A binder for this site on GTP pyrophosphokinase rsh, from Bacilli, has to cover a mostly helical surface where aliphatic and aromatic side chains lie among charged ones. Burying the nonpolar groups is generally favorable, but nearby charges still need water or a partner. The candidate is a 74-residue minibinder that meets the site with two helices. All structures and binding outcomes here are predictions, with no experimental measurements behind them.

Target sequence: MYEKAVQIAREAHRGQKRKITGEKYFSHPLNVARILREANMPEYVIVAGILHDAVEDTDLTNADIEREFGKEVARLVAAHTEDKSLSWENRKSHTIQTVKTGDLDVKALIVADKLDNLTSIKYALSSEGERAWTYFKRGYKEQKWYYSSVASVMYEGISKDTAPLFFAQYDRLVRTVFRK

Starting binder: GKENLSGGERRAIANRIAELQVEARPLYKEYDALIAEAMASQSVEEILRVLEEANAVVRKLFVLTDEEFDLEDL

Co-folded model of the target and the binder:
């Protein structure tokens, strides 16, 4: 399952770049998978982490994901996939609602994704200071709202005892990055 | 909190946070090198091994981030 997912994601993201670092985009799926694997998440969740942007950013369809990886992987990838016809604010509000109402697997996938993104922001802030915010379509205030809102709802509907430990790491990083 | 800190205490906290950020920079570089190694590998077994090494670097970064968080909480 992993080998196939890694091969598909590498090919699907060929030539894409991350906006903050300029590194090859494939690093992000690997980082999300790393976070989920260290947390001992089930294999189908880790595979969804590898594939989480494949439908949004490539020619792969959710039906392709379901055929190759099964219904749970397809469900998780679909839960992460944004509707690009919406405004930035509406897309992020939808993601916040998805985290709020989602099961543990949905929450873990999205929080791991946001943790990797926020780690990249923290690194950019340490090297470039406040100029790091110029990489984003929205500025500090809107990013603070989004990342803090995810943190505020990520435990809803689950016990803190069942949440992966990286949820607490995410919450602390949000508070560190957005202390102003 | 911060409301009851002297100017000297505020400067010492700010200085320690700056030191933590400087200490973190070589760890970020090590992390980036490990991720680049994983991205270059065609072997899933090697990718997983290298990502486990990256986890050790992230745990060191997490220690620095935890200290920074505790200082911000003063």
């Amino acid at each position: 399952m992993y080998e196939k997912a890694v091969q598909i994601a590498r090919e699907a993201h060929r030539g894409q770049k991350r906006k903050i670092t300029g590194e090859k985009y494939f690093s992000h799926p690997l980082n999300v998978a790393r976070i989920l694997r260290e947390a001992n998440m089930p294999e189908y969740v880790i595979v969804a982490g590898i594939l989480h942007d494949a439908v949004e950013d490539t020619d792969l369809t959710n039906a392709d994901i379901e055929r190759e990886f099964g219904k749970e992987v397809a469900r998780l990838v679909a839960a992460h996939t944004e509707d690009k016809s919406l405004s930035w604010e509406n897309r992020k509000s939808h993601t916040i609602q998805t985290v709020k109402t989602g099961d543990l697997d949905v929450k873990a996938l999205i929080v791991a994704d946001k943790l990797d993104n926020l780690t990249s922001i923290k690194y950019a802030l340490s090297s470039e200071g406040e100029r790091a915010w110029t990489y984003f379509k929205r500025g500090y205030k809107e990013q603070k709202w989004y990342y803090s809102s995810v943190a505020s709802v990520m435990y809803e509907g689950i016990s803190k005892d069942t949440a992966p430990l990286f949820f607490a790491q995410y919450d602390r990083l949000v508070r560190t990055v957005f202390r102003k | 909190g911060k409301e009851n800190l002297s100017g000297g205490e505020r400067r010492a906290i700010a200085n320690r946070i700056a030191e933590l950020q400087v200490e973190a920079r070589p760890l970020y570089k090590e992390y980036d090198a490990l991720i680049a190694e994983a991205m270059a590998s065609q072997s899933v077994e090697e990718i997983l091994r290298v990502l486990e090494e990256a986890n050790a670097v992230v745990r060191k970064l997490f220690v620095l981030t935890d200290e920074e968080f505790d200082l911000e909480d003063l």

Each variant is made from the parent, the best design so far. Target residues are marked as such, and all others belong to the binder.

The first variant combines D32P, I47Y, L48R and A54L. On helix 1, D32 lies against target Y123, near the like charge of target E23. On helix 2, I47 touches target L30, L48 meets target Y2 and R37, and A54 grazes target R34. Bearing these replacements, the binder is predicted to bind far less strongly. No reliable pose emerges. Proline may disrupt helix 1 and arginine may repel target R37, but neither effect is isolated.

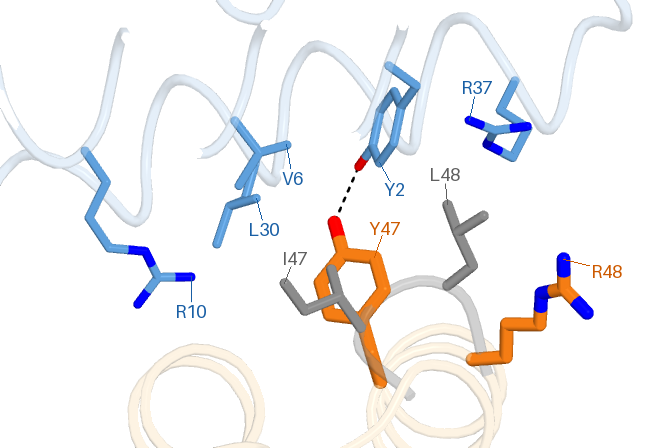
I47Y and L48R near target Y2, L30 and R37, with old side chains gray, new ones orange and target residues blue. Each close-up shows one of several predicted models, with close polar atoms joined by dashes; the discussion ignores those that don't recur across predictions.

L51A shortens a helix 2 leucine that rests on target R34. The predicted effect is that binding gets weaker. The variant cannot be placed with confidence. Alanine probably fails to reach the nonpolar stretch of the arginine side chain.

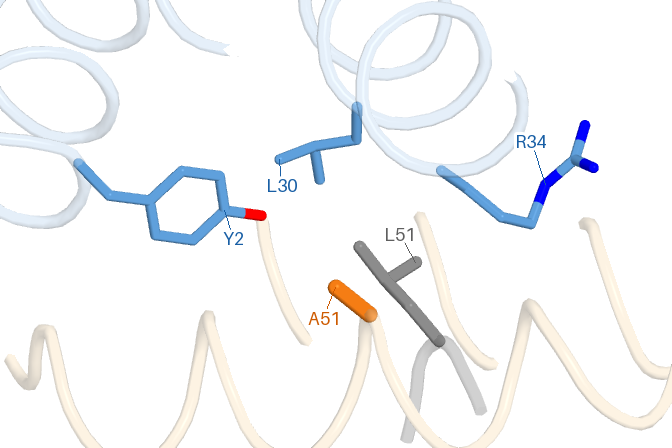
L51A beside target Y2, L30 and R34.

L51H puts a polar ring at the same contact with target R34. The predicted outcome is a loss of binding, again without a dependable pose. Taken with alanine, this suggests that the position needs a particular nonpolar shape as well as bulk.

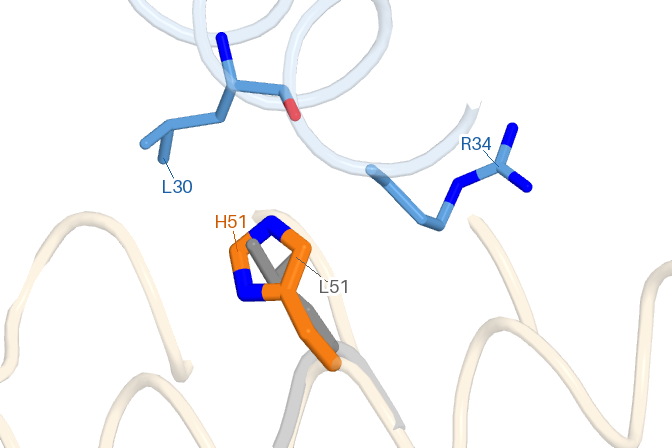
L51H laid onto the parent's pose, with target L30 and R34.

S41D, N55Y, F62N and D70P come together. Loop residue S41 has a backbone hydrogen bond with target R10. On helix 2, N55 hydrogen-bonds to target R34 and touches target E38, F62 meets target Q169, and D70 skims target R172. Note on this set: predicted binding goes down. The pose is unresolved, and crowding at 55, lost aromatic packing at 62 or a helical proline could each contribute.

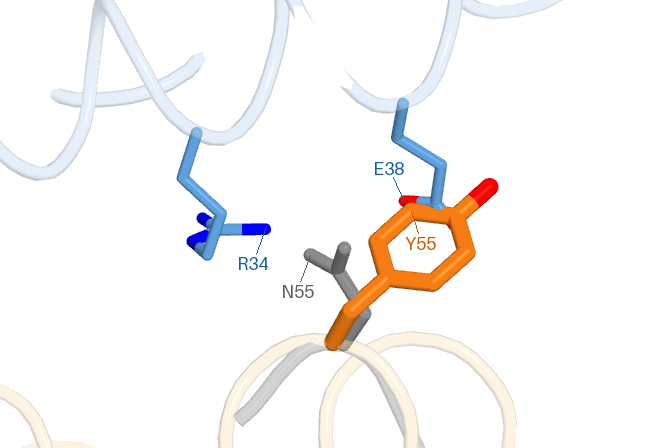
N55Y overlaid on the parent's pose, near target R34 and E38.

A54M lengthens the helix 2 alanine that only brushes target R34. On a quick pass, it seems to help modelled binding, and this variant becomes the parent. M54 lies against target L30, N31 and R34. The pose shifts: A38 gains contacts with target R10 and L30, D32 moves away from target E23, and Y31 loses its hydrogen bond to target R34. Flexible methionine plausibly fills spare room, though the benefit may also come from the shift.

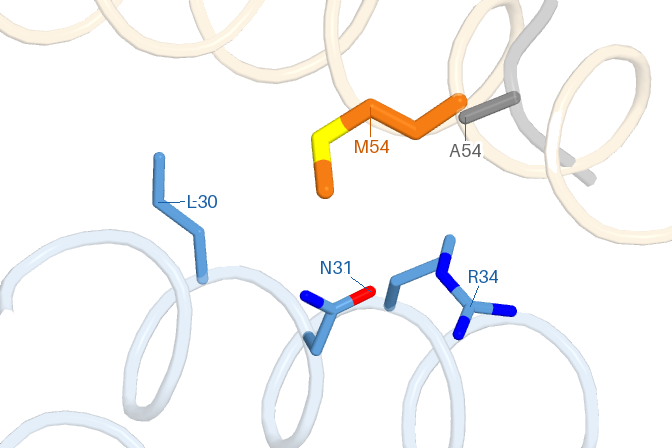
A54M among target L30, N31 and R34.

A38M enlarges a helix 1 alanine that now sits on target L30 and has a backbone hydrogen bond with target R10. Its computed affinity, set against the parent, comes out far behind. No trustworthy pose is found. The helix probably approaches the target too closely here to fit a long side chain.

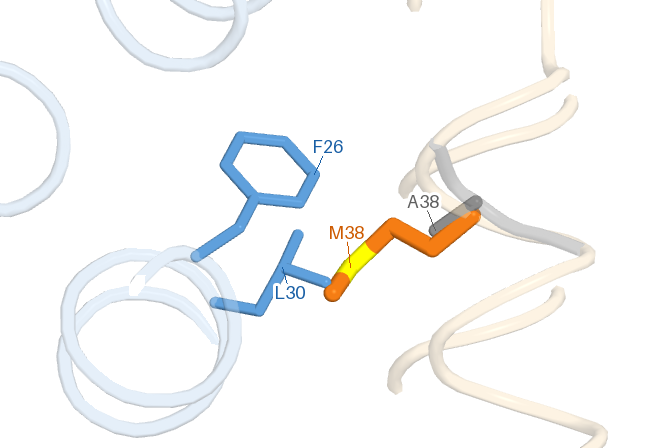
A38M laid onto the parent's pose, beside target F26 and L30.

N55F replaces the amide that hydrogen-bonds to target R34 and lies against target R34 and E38. Bearing this replacement, the binder is expected to bind much less strongly. Its placement is uncertain. Phenylalanine cannot keep the hydrogen bond, and a bulky ring may fit poorly between these charges, which would also agree with the earlier set containing N55Y.

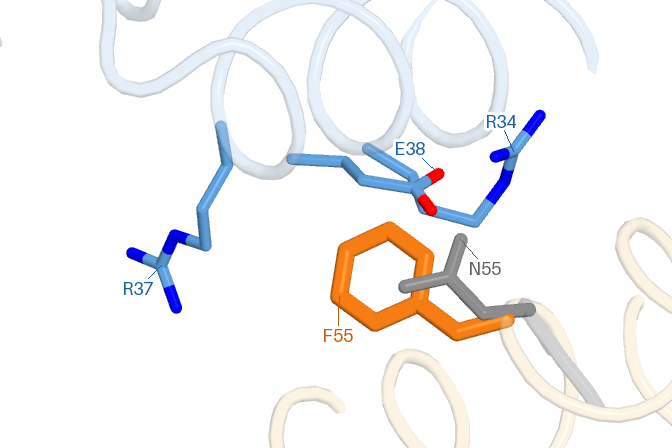
N55F with target R34, R37 and E38.

F69D changes a ring late in helix 2 that, in this parent, covers target K122, L125, S126 and T176. The predicted effect is weaker binding. D69 forms a salt bridge with target K122, while T65 loses its hydrogen bond to that lysine. An exposed ion pair apparently does not repay the lost aromatic packing.

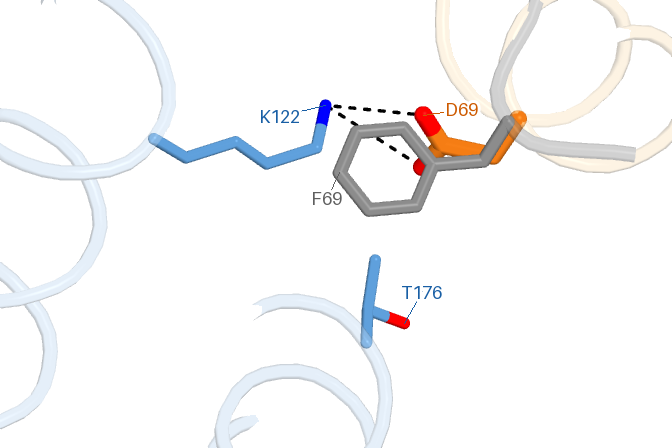
F69D near target K122 and T176, with the parent laid onto the variant's pose.

L51I substitutes an isomer for the leucine, which now contacts target L30, A33 and R34. The computed outcome is a large loss of binding, and no convincing pose remains. Isoleucine is similarly nonpolar, but it branches next to the backbone and favors helices less. Together with alanine and histidine, it points to a need for leucine's shape.

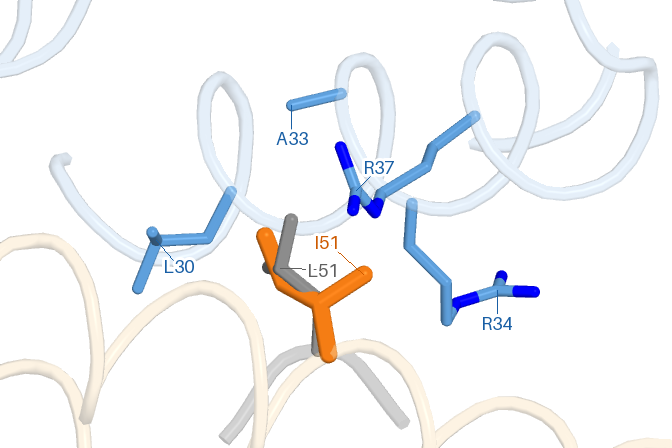
L51I beside target L30, A33, R34 and R37.

Another variant joins I35E, F62Y, E68D and F69Y. I35, on helix 1, touches target S27, F62 meets target T119 and Q169, E68 hydrogen-bonds to target S126, and F69 covers the patch around target L125. Note on the combination: modelled binding goes down. The binder adopts a different pose, with E35 salt-bridged to target R10, Y62 on target S127, Y69 on target K19 and D68 lacking a steady partner. The new contacts seem a poor trade, though no single replacement can be blamed.

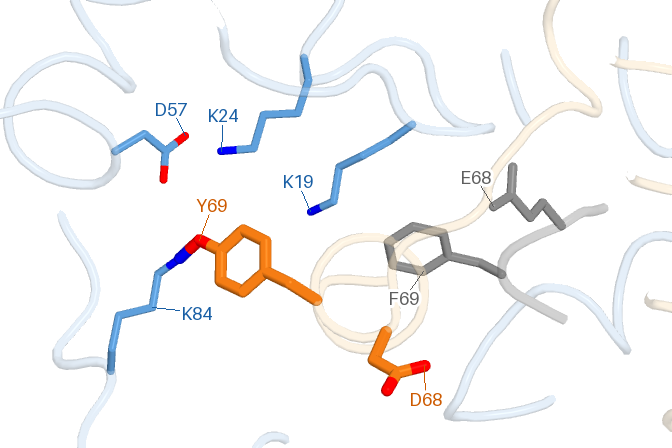
F69Y and E68D with target K19, K24, D57 and K84, the parent laid onto the variant's pose.

I35V, V44L, E52M and L61R are made together. I35 rests on target S27. Along helix 2, V44 touches target Y2 and E3, E52 forms a salt bridge with target R37, and L61 meets target Y123. A quick pass suggests that they hurt predicted binding badly. There is no credible pose to inspect. Removing an ion pair and putting charge into a nonpolar contact are both possible causes.

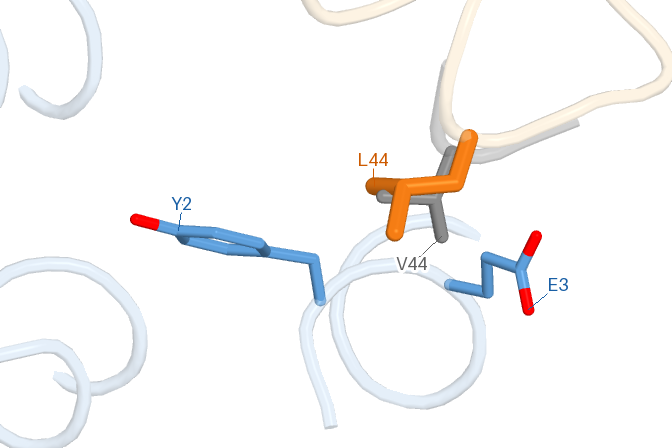
V44L next to target Y2 and E3.

L48F places an aromatic ring where the helix 2 leucine meets target Y2 and R37. Its predicted affinity comes out far ahead of the parent's, and it is carried forward alongside M54. F48 keeps the same partners. Elsewhere, I35 gains target L30 and M39 regains target S27, while A38 lets go of target R10 and L30. A broad, flat ring probably packs more fully against tyrosine and arginine than leucine does.

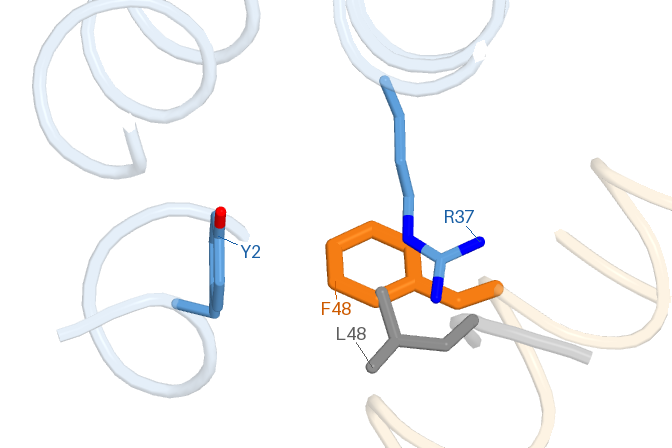
L48F with target Y2 and R37.

Y28M, E52S, M54A and R59Q make up the next variant. Y28, on helix 1, touches target Y123, and M54 rests on target R34. E52 and R59 form salt bridges with target R37 and E38, respectively. With these replacements, the binder is predicted to bind more strongly, and it becomes the parent. M28 spreads over target Y123, S126 and S127, with a backbone hydrogen bond to that tyrosine. S52 hydrogen-bonds to target E38, Q59 grazes target Q169, and A54 has no lasting contact. D32 also gains a hydrogen bond to target Y123. A closer fit around this ring may outweigh the lost contacts, but the credit cannot be divided. Methionine at 54 is evidently dispensable in this combination.

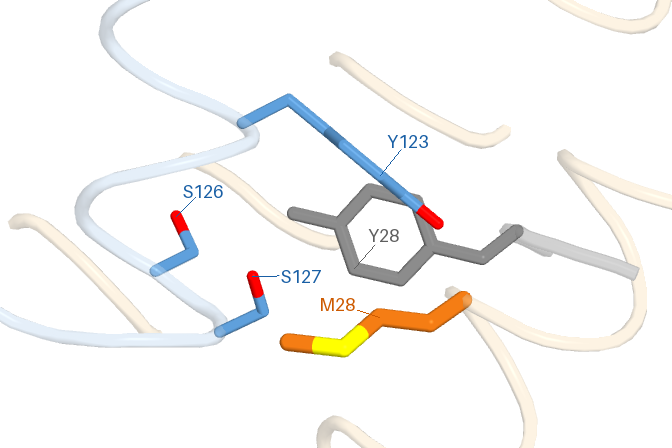
Y28M beside target Y123, S126 and S127.

D70Y alters a helix 2 aspartate with no steady target partner. The expected effect is that binding gets neither stronger nor weaker, so the parent stays. Y70 also finds no stable contact, although F69 picks up target L125. The position probably lies outside the working interface.

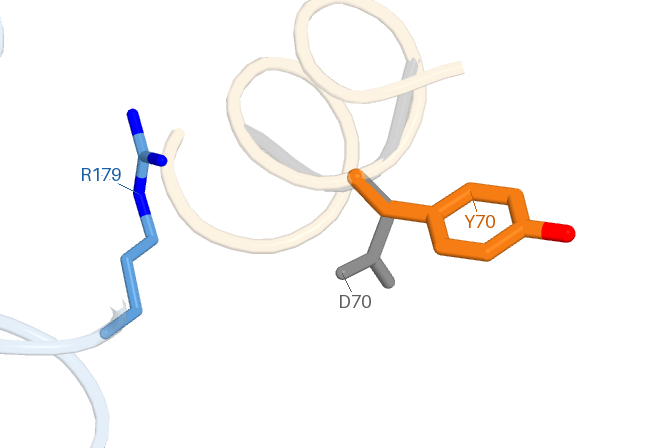
D70Y shown with target R179.

V44N puts an amide in place of the valine that now touches target Y2, E3 and V6. The predicted outcome is no real change in binding, and valine is retained. N44 keeps target Y2 and E3 but loses target V6, which suggests that this last contact contributes little.

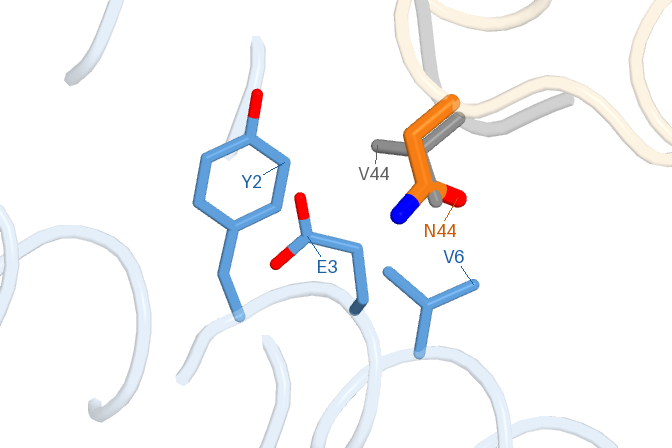
V44N near target Y2, E3 and V6.

The best design overall carries Y28M, L48F, E52S and R59Q, with position 54 back at alanine. Its predicted binding ranks far above that of the start, and its interface is modelled with confidence.

Final binder: GKENLSGGERRAIANRIAELQVEARPLMKEYDALIAEAMASQSVEEIFRVLSEANAVVQKLFVLTDEEFDLEDL

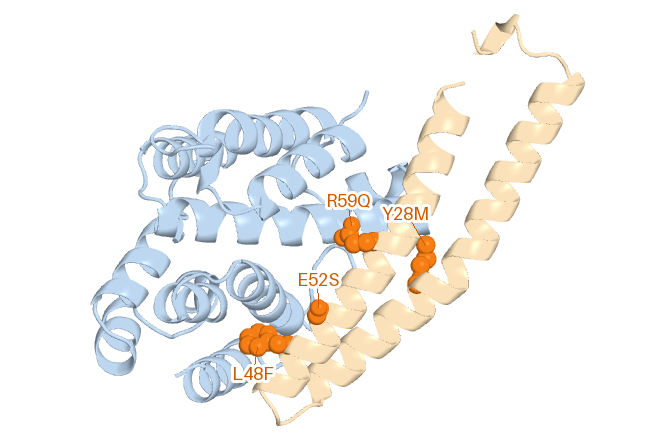
The final complex, with the target pale blue, the binder pale orange and side chains that differ from the start as orange spheres.

The predictions favor a binder that packs closely on two target patches. At the first, the clearest preferences are phenylalanine at 48, against target Y2, A33, R34 and R37, and leucine at 51, against target L30 and N31. M39 and I47 add nonpolar cover on target L30, and backbone hydrogen bonds from 39 and 41 hold target R10. Small alanine is favored over methionine at 38, and compact, polar asparagine over an aromatic ring at 55.

At the second patch, M28, Y31, L61 and F62 surround target Y123 with nonpolar and aromatic surface, although none is tested alone. Nearby, phenylalanine at 69 is favored over aspartate. Polar links complete the modelled interface: E45 to target R37, S52 to target E38, D66 to target K122 and D73 to target R179. Position 44 tolerates asparagine, and 70 tolerates tyrosine. The predictions argue against reshaping L51, adding bulk at 38 or 55, and trading the ring at 69 for a salt bridge. Less directly, they also disfavor prolines within the helices and arginine at the nonpolar contacts made by 48 and 61.